# Substitutions in a minibinder against a BPL/LPL catalytic domain-containing protein

The surface covered by this minibinder consisted of a loop and the helix that follows it in a BPL/LPL catalytic domain-containing protein. The loop offered a tryptophan, several aliphatic side chains and exposed backbone, while the helix presented small nonpolar residues and a glutamate.

Target sequence: MLTKDFIKDVEELGYGVDNEWPYTLYVETPDDDPDIIVAIDKKKSKPISWHGCTVIPASDAVSLVKLVEEYENTPLEEREEAIASKTLQDYELEELCEAIAKKLLKEYDPNVQVVISQERIHLFEPKWSVPSE

Starting binder sequence: SFDPVAALRQRFQEEFGGDVRVEVERHIDPDAGPGDDGYYYEIAYYDNQNPEQKYPSHRFFFVYTEQDADDAVAFVAYLVREEREEVERRRAAQ

Here is the predicted structure of the unmutated complex.
């Protein structure tokens, strides 16, 4: 279960998710001053912590248990979209070259060139550069 | 009409018998507006089968329907199960 899908499913039940903290994701009441319903560790698989002074309908509590358990049973590395599933073969050559050119523009002197051939990659930094005319 | 305290007490007795002691208390909801029936329900439970539970645990719900009463019992049963499993995991890790 992806984090974005978990958030969407919780919001469809009428509840909020605070995902702005580095170590903990909070499921909350939808009020302007939200109360915490459950705290989910982002870095460790550990028992779900239901902090329960918060009053909600019992049917919502059961619905949330189902979502929270599905999310917690998802391995931590599978909770975000799999960027690593996209390989070099999934890109057009022109896309890769454009990304290289943007990086050169941002991080390097304007006269720096990257030359790519089947056997070699060269980074050229000119000692001097003058127009021929 | 629907009596949530009686419904909860009956269902907790059926679910746990003597293994988990459960007390149910109705409270006035201080945030209820005019026209709301304005109650929430406290379930205090103590798992006689959990040697590490030193104090009663407390959960609070709105209970409007028979289904809510079923769901409150299911949620507390889930919590009791999870705590028993956590105790077992802690013992195995020692």

The binder faced the target's loop (P47 to P57) and helix (A58 to E69) mainly with its third strand and second helix. All structures, and all gains, losses and unchanged outcomes, were computed rather than measured. Each trial was built on and compared with the reference, the best design up to that point.

## Trial 1: A to V at position 72, Y to R at position 78

In the binder's second helix, A72 only grazed target A58, whereas Y78 lay against target W50, V65 and E69 and hydrogen-bonded to W50. The predicted effect of replacing both was strongly negative, and neither substitution was kept. No reliable binding pose emerged. Loss of the tyrosine ring was a plausible cause, although valine may have contributed.

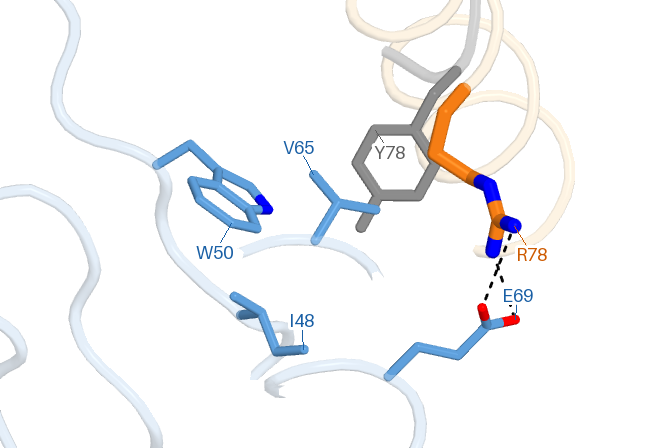
Y to R at position 78, with the old side chain gray, the new one orange, and target I48, W50, V65 and E69 blue. Dashes in these pictures mark polar contacts in a single prediction; the text counts only contacts that most of the models share.

## Trial 2: D to F at position 71, E to F at position 86

Phenylalanine replaced two acidic binder residues: D71, which touched target A58, S59 and V62, and E86, which brushed target P47. The pair was predicted to be highly deleterious and was dropped. The binder could not be placed with confidence, perhaps because a bulky ring did not suit the site of D71.

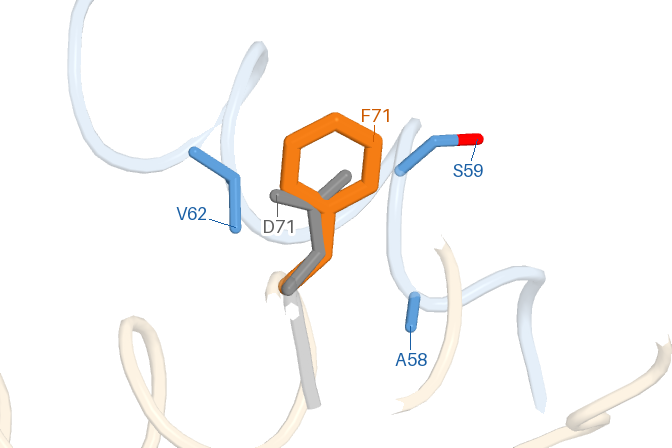
D to F at position 71, beside target A58, S59 and V62.

## Trial 3: Y to Q at position 40, F to I at position 62

Binder Y40 rested on target V55. Binder F62 covered target V55, I56 and P57 and made backbone hydrogen bonds to I56 and A58. The substitutions were predicted to impair binding, and the reference stood. Both new residues touched only V55, and binder F61 lost contact with target A61. The missing backbone bonds at position 62 may explain the decline, but neither substitution was tested alone.

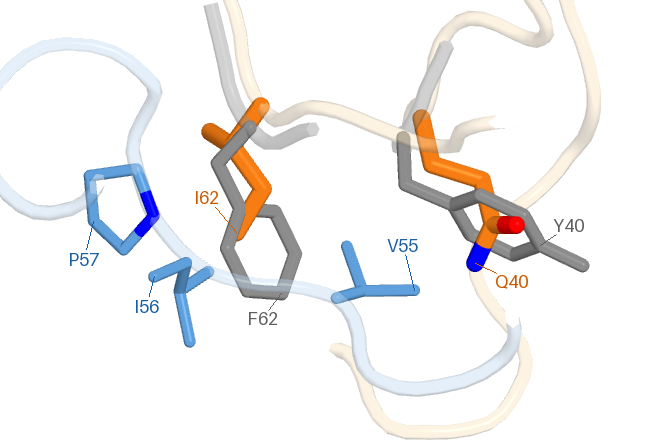
F to I at position 62 and Y to Q at position 40, with target V55, I56 and P57.

## Trial 4: Y to V at position 40, Y to K at position 78

Two binder tyrosines were replaced: Y40, lying on target V55, and Y78, spanning target W50, V65 and E69. The predicted effect was strongly negative, so both tyrosines stayed. With no dependable pose to inspect, the ring at position 78 was again a suspect.

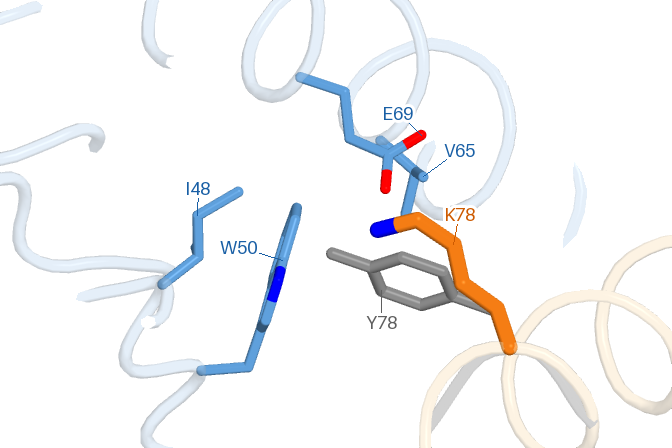
Y to K at position 78, overlaid on the reference pose near target I48, W50, V65 and E69.

## Trial 5: N to P at position 48

Binder N48 sat in a loop and had no consistent contact with the target. Proline was predicted to impair binding severely and was rejected. No convincing complex formed, a result the contacts did not explain. Proline restricts the backbone and lacks an amide hydrogen, so it may have disturbed the binder's own fold.

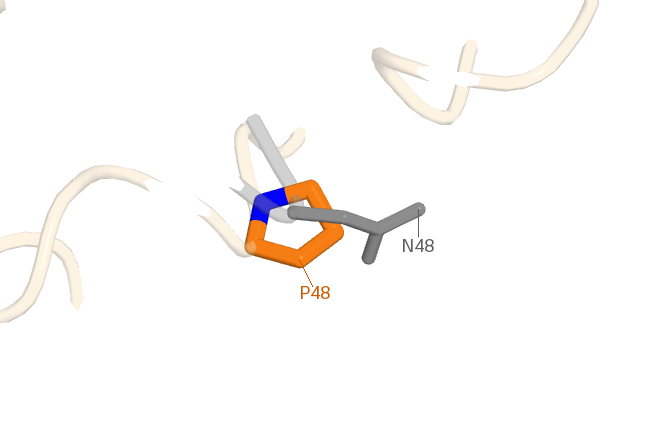
N to P at position 48, overlaid on the reference pose, with no target residue near enough to draw.

## Trial 6: Y to E at position 78

Here binder Y78, the partner of target W50, V65 and E69, was changed alone. Glutamate was predicted to be highly deleterious and was discarded. The pose was again uncertain. Repulsion from E69 was possible, but variants with positive residues here had also fared badly. The simpler inference was that W50 and V65 favored a broad aromatic face over a flexible charged chain.

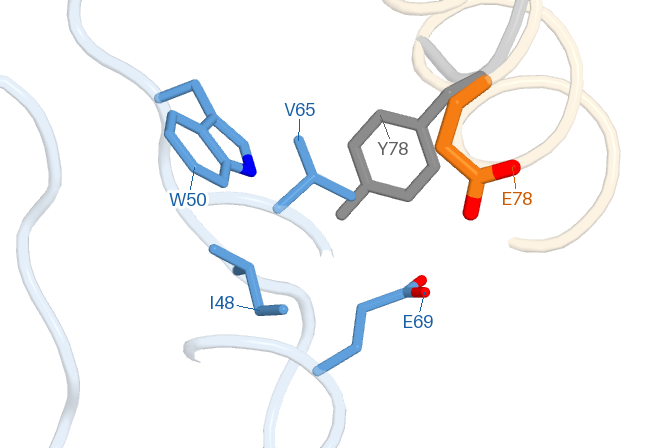
Y to E at position 78, overlaid on the reference pose beside target I48, W50, V65 and E69.

## Trial 7: F to D at position 60, E to K at position 82

Binder F60 lay across target G52, C53 and V55, while binder E82 sat near the like charge of target E69. The predicted effect was positive, and this variant became the reference. K82 formed a salt bridge with E69, and binder Y78 gained a hydrogen bond to the same glutamate. D60 touched only V55. Turning repulsion into attraction may have outweighed the lost packing, although the two effects were not separated.

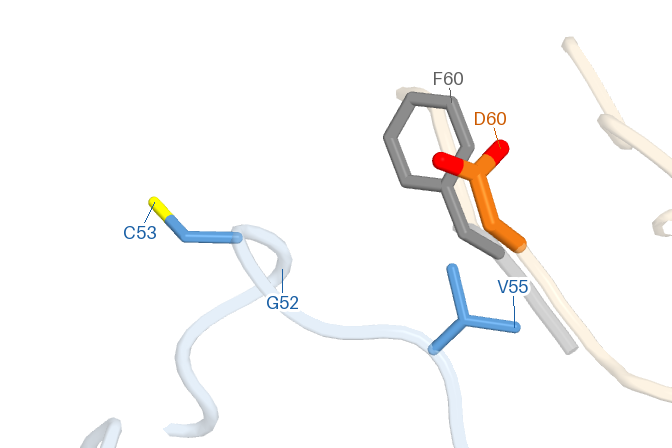
F to D at position 60, with target G52, C53 and V55.

## Trial 8: D to F at position 60, F to Y at position 62

Binder D60, touching target V55, reverted to phenylalanine, and binder F62, over target V55, I56 and P57, acquired a hydroxyl group. The pair was predicted to improve binding and was carried forward with K82. F60 reached target G52 as well as V55, while Y62 preserved the earlier packing and backbone bonds. Restored coverage of the loop was a plausible reason, but either substitution could have contributed.

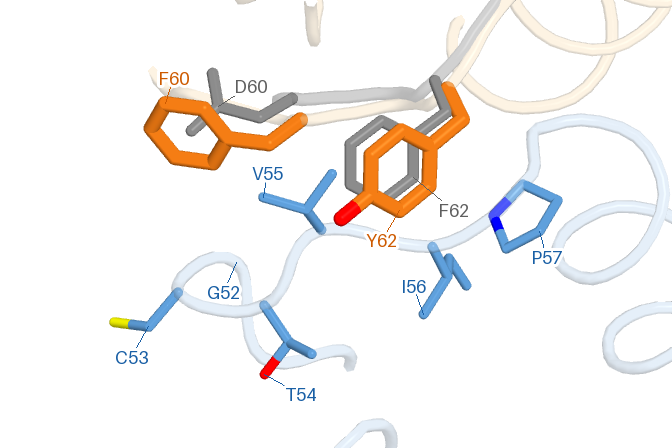
F to Y at position 62 and D to F at position 60, along target G52 to P57.

## Trial 9: Y to M at position 62, D to Q at position 71

Binder Y62 covered target V55 to P57 and bonded to the backbone of I56 and A58; binder D71 met target A58, S59 and V62. The predicted effect was strongly negative, leaving the reference unchanged. Both new residues kept the packing, but M62 lost the bond to A58. New contacts from binder R59 to target W50 and binder F60 to target C53 did not compensate. The lost bond or the lost charge could have been responsible.

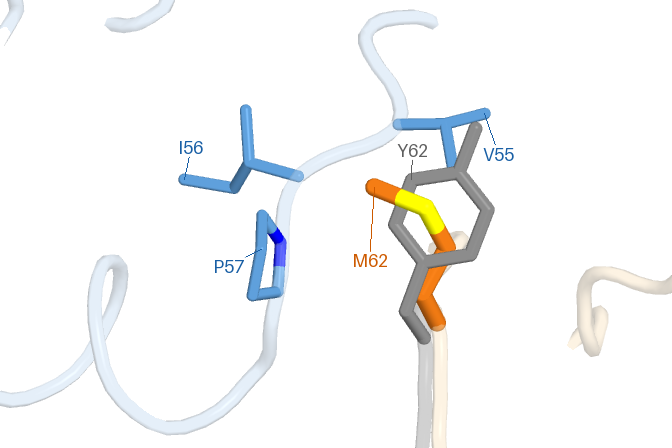
Y to M at position 62, against target V55, I56 and P57.

## Trial 10: D to I at position 71

Binder D71, next to target A58, S59 and V62, was now replaced alone. Isoleucine was predicted to impair binding greatly and was not retained. It gave no trustworthy pose. A58 and S59 lie at the start of the target helix, where a negative charge is often favorable. A preference for a small acidic residue would fit the phenylalanine, glutamine and isoleucine variants alike.

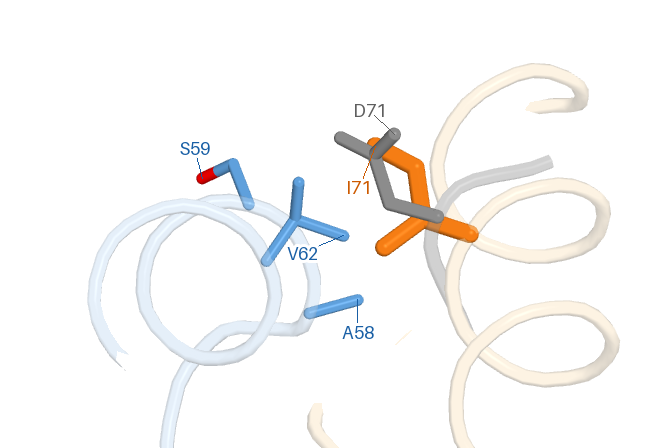
D to I at position 71, near target A58, S59 and V62.

## Trial 11: Y to F at position 62, E to K at position 86

Binder Y62 lay over target V55 to P57, and binder E86 by now rested on target P47. The combination was predicted to be deleterious and was set aside. Both positions kept their contacts, and binder R59 added packing against target W50 and a hydrogen bond to the backbone of target H51. The contacts therefore did not account for the decline.

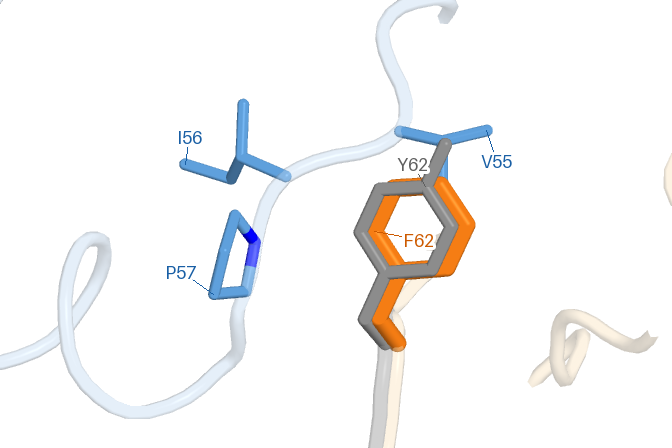
Y to F at position 62, with target V55, I56 and P57.

## Trial 12: F to L at position 61

On the binder's third strand, F61 contacted target A58 and A61. Leucine was predicted to be beneficial and entered the reference. L61 touched target I56 and A58, exchanging a helix contact for a loop contact. The smaller nonpolar side chain probably fitted better where loop and helix met.

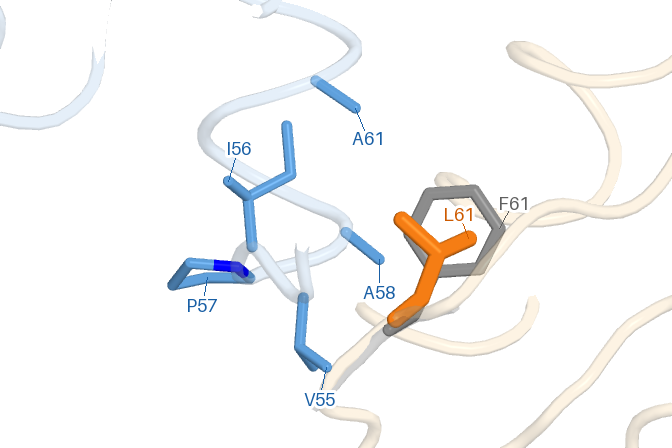
F to L at position 61, among target V55, I56, P57, A58 and A61.

## Trial 13: Y to V at position 62, E to I at position 86

Branched aliphatic residues replaced binder Y62, over target V55 to P57, and binder E86, on target P47. The pair was predicted to be neutral and was not adopted. V62 lost V55 but still touched I56 and P57 and bonded to the backbone of I56 and A58, while I86 stayed on P47. An aromatic ring at position 62 thus appeared dispensable in this setting.

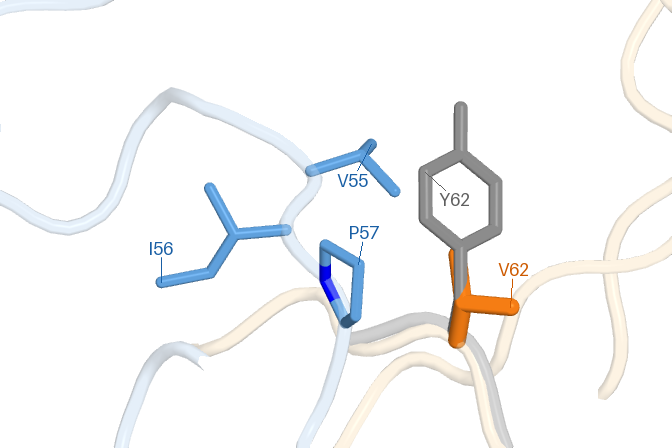
Y to V at position 62, beside target V55, I56 and P57.

## Trial 14: Y to A at position 62, L to F at position 79

Binder Y62, covering target V55 to P57, was shortened, and binder L79, against target W50, was enlarged. The predicted effect was strongly negative, and neither substitution was kept. A62 retained the backbone bonds but none of the packing, while F79 still met W50. Binder R59 lost its hold on target W50 and G52, and binder F60 left V55. New contacts from binder Y64 to target P57 and binder D68 to target S59 suggested a shifted interface, which either substitution might have caused.

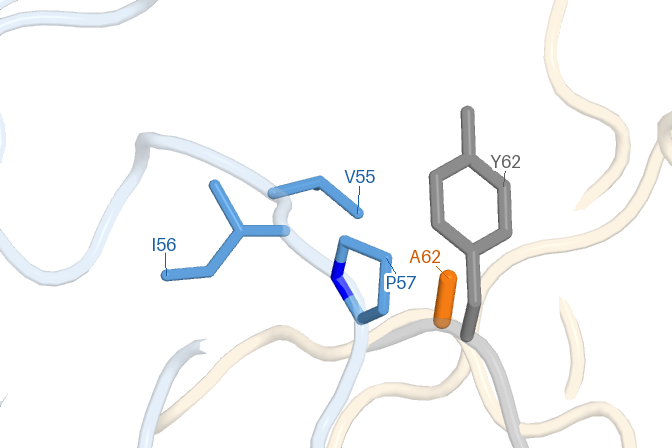
Y to A at position 62, near target V55, I56 and P57.

## Trial 15: Y to L at position 62

Binder Y62, lying on target V55, I56 and P57, was changed alone. Leucine was predicted to be neutral, so tyrosine remained. L62 reproduced both the packing and the backbone bonds, suggesting that a sizable aliphatic group could stand in for the ring.

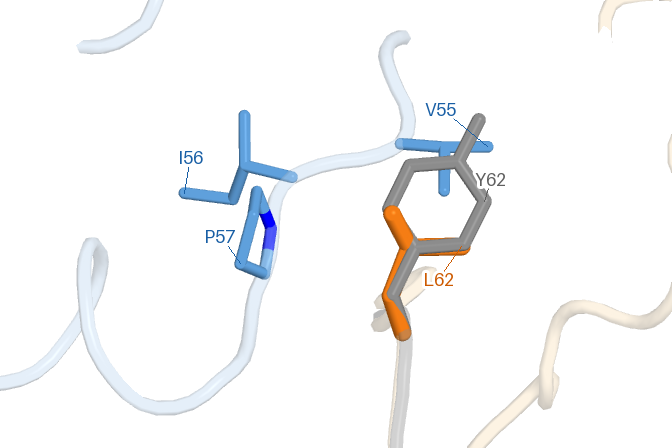
Y to L at position 62, against target V55, I56 and P57.

## Trial 16: F to Y at position 60

In the reference, binder F60 touched target G52 and V55 and made a backbone hydrogen bond to target I56. The predicted effect of tyrosine was negligible, and F60 stayed. Y60 made the same contacts, its hydroxyl apparently finding no useful partner.

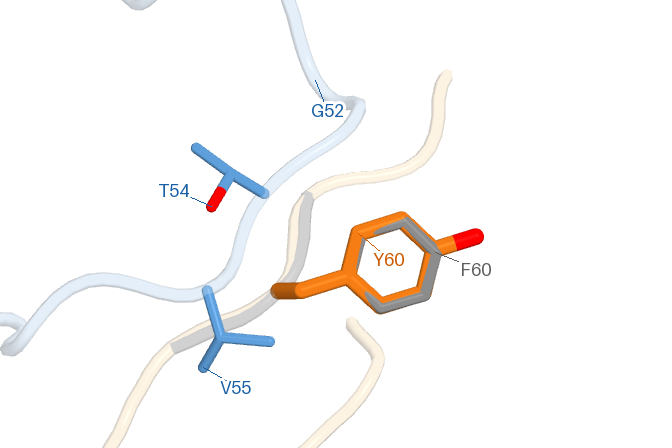
F to Y at position 60, with target G52, T54 and V55.

## Trial 17: A to T at position 72

Binder A72 made only glancing contact with target A58. Threonine was predicted to be neutral and was not carried forward. T72 remained just as peripheral, although binder L61 lost its contact with A58. The position seemed to tolerate this modest increase in size.

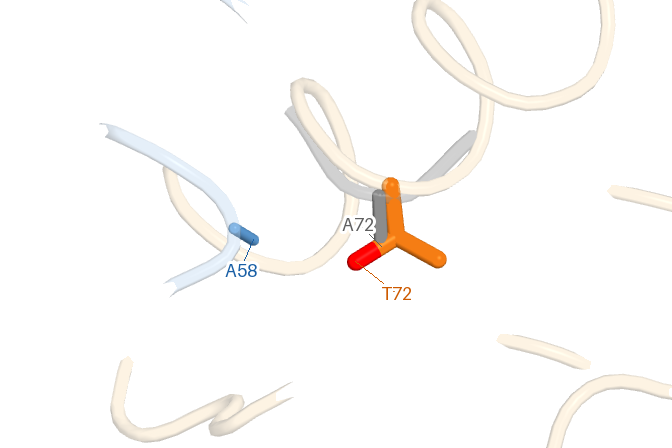
A to T at position 72, beside target A58.

## What the target wants from a binder

The best design was that of trial 12, which was predicted to improve binding greatly over the start. It carried F to L at position 61, F to Y at position 62 and E to K at position 82.

Final binder sequence: SFDPVAALRQRFQEEFGGDVRVEVERHIDPDAGPGDDGYYYEIAYYDNQNPEQKYPSHRFLYVYTEQDADDAVAFVAYLVRKEREEVERRRAAQ

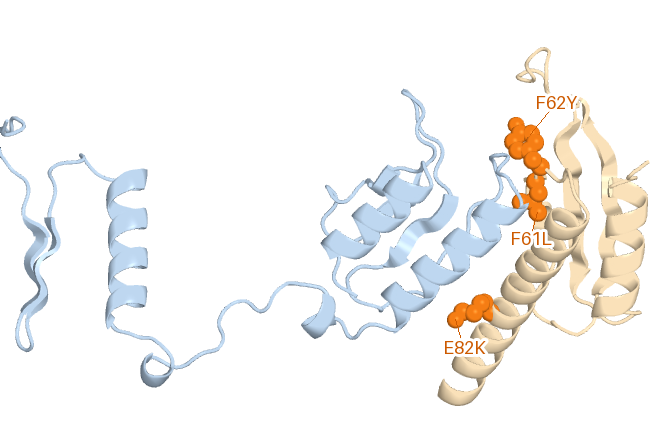
The final complex, with the target pale blue, the binder pale orange and side chains that differ from the start as orange spheres.

Along the target loop, the predictions favored backbone hydrogen bonds supported by nonpolar packing. Binder position 60 accepted phenylalanine or tyrosine, and position 61 preferred leucine to phenylalanine. At position 62, tyrosine or leucine covered target V55 to P57 while bonding to the backbone of I56 and A58. Binder Y40 and R59 also contacted this loop.

On the binder's helix, the predictions favored aspartate at position 71, tyrosine at position 78 and, on the evidence of a paired substitution, lysine at position 82 opposite target E69. Binder F75 and L79 completed the nonpolar patch around target W50, although neither was tested alone.

The predictions argued against a charged residue at position 78, a bulky nonpolar one at position 71 and proline at binder position 48. Paired substitutions also cautioned against giving up either the packing or the backbone bonds at position 62, and against placing a negative charge beside target E69.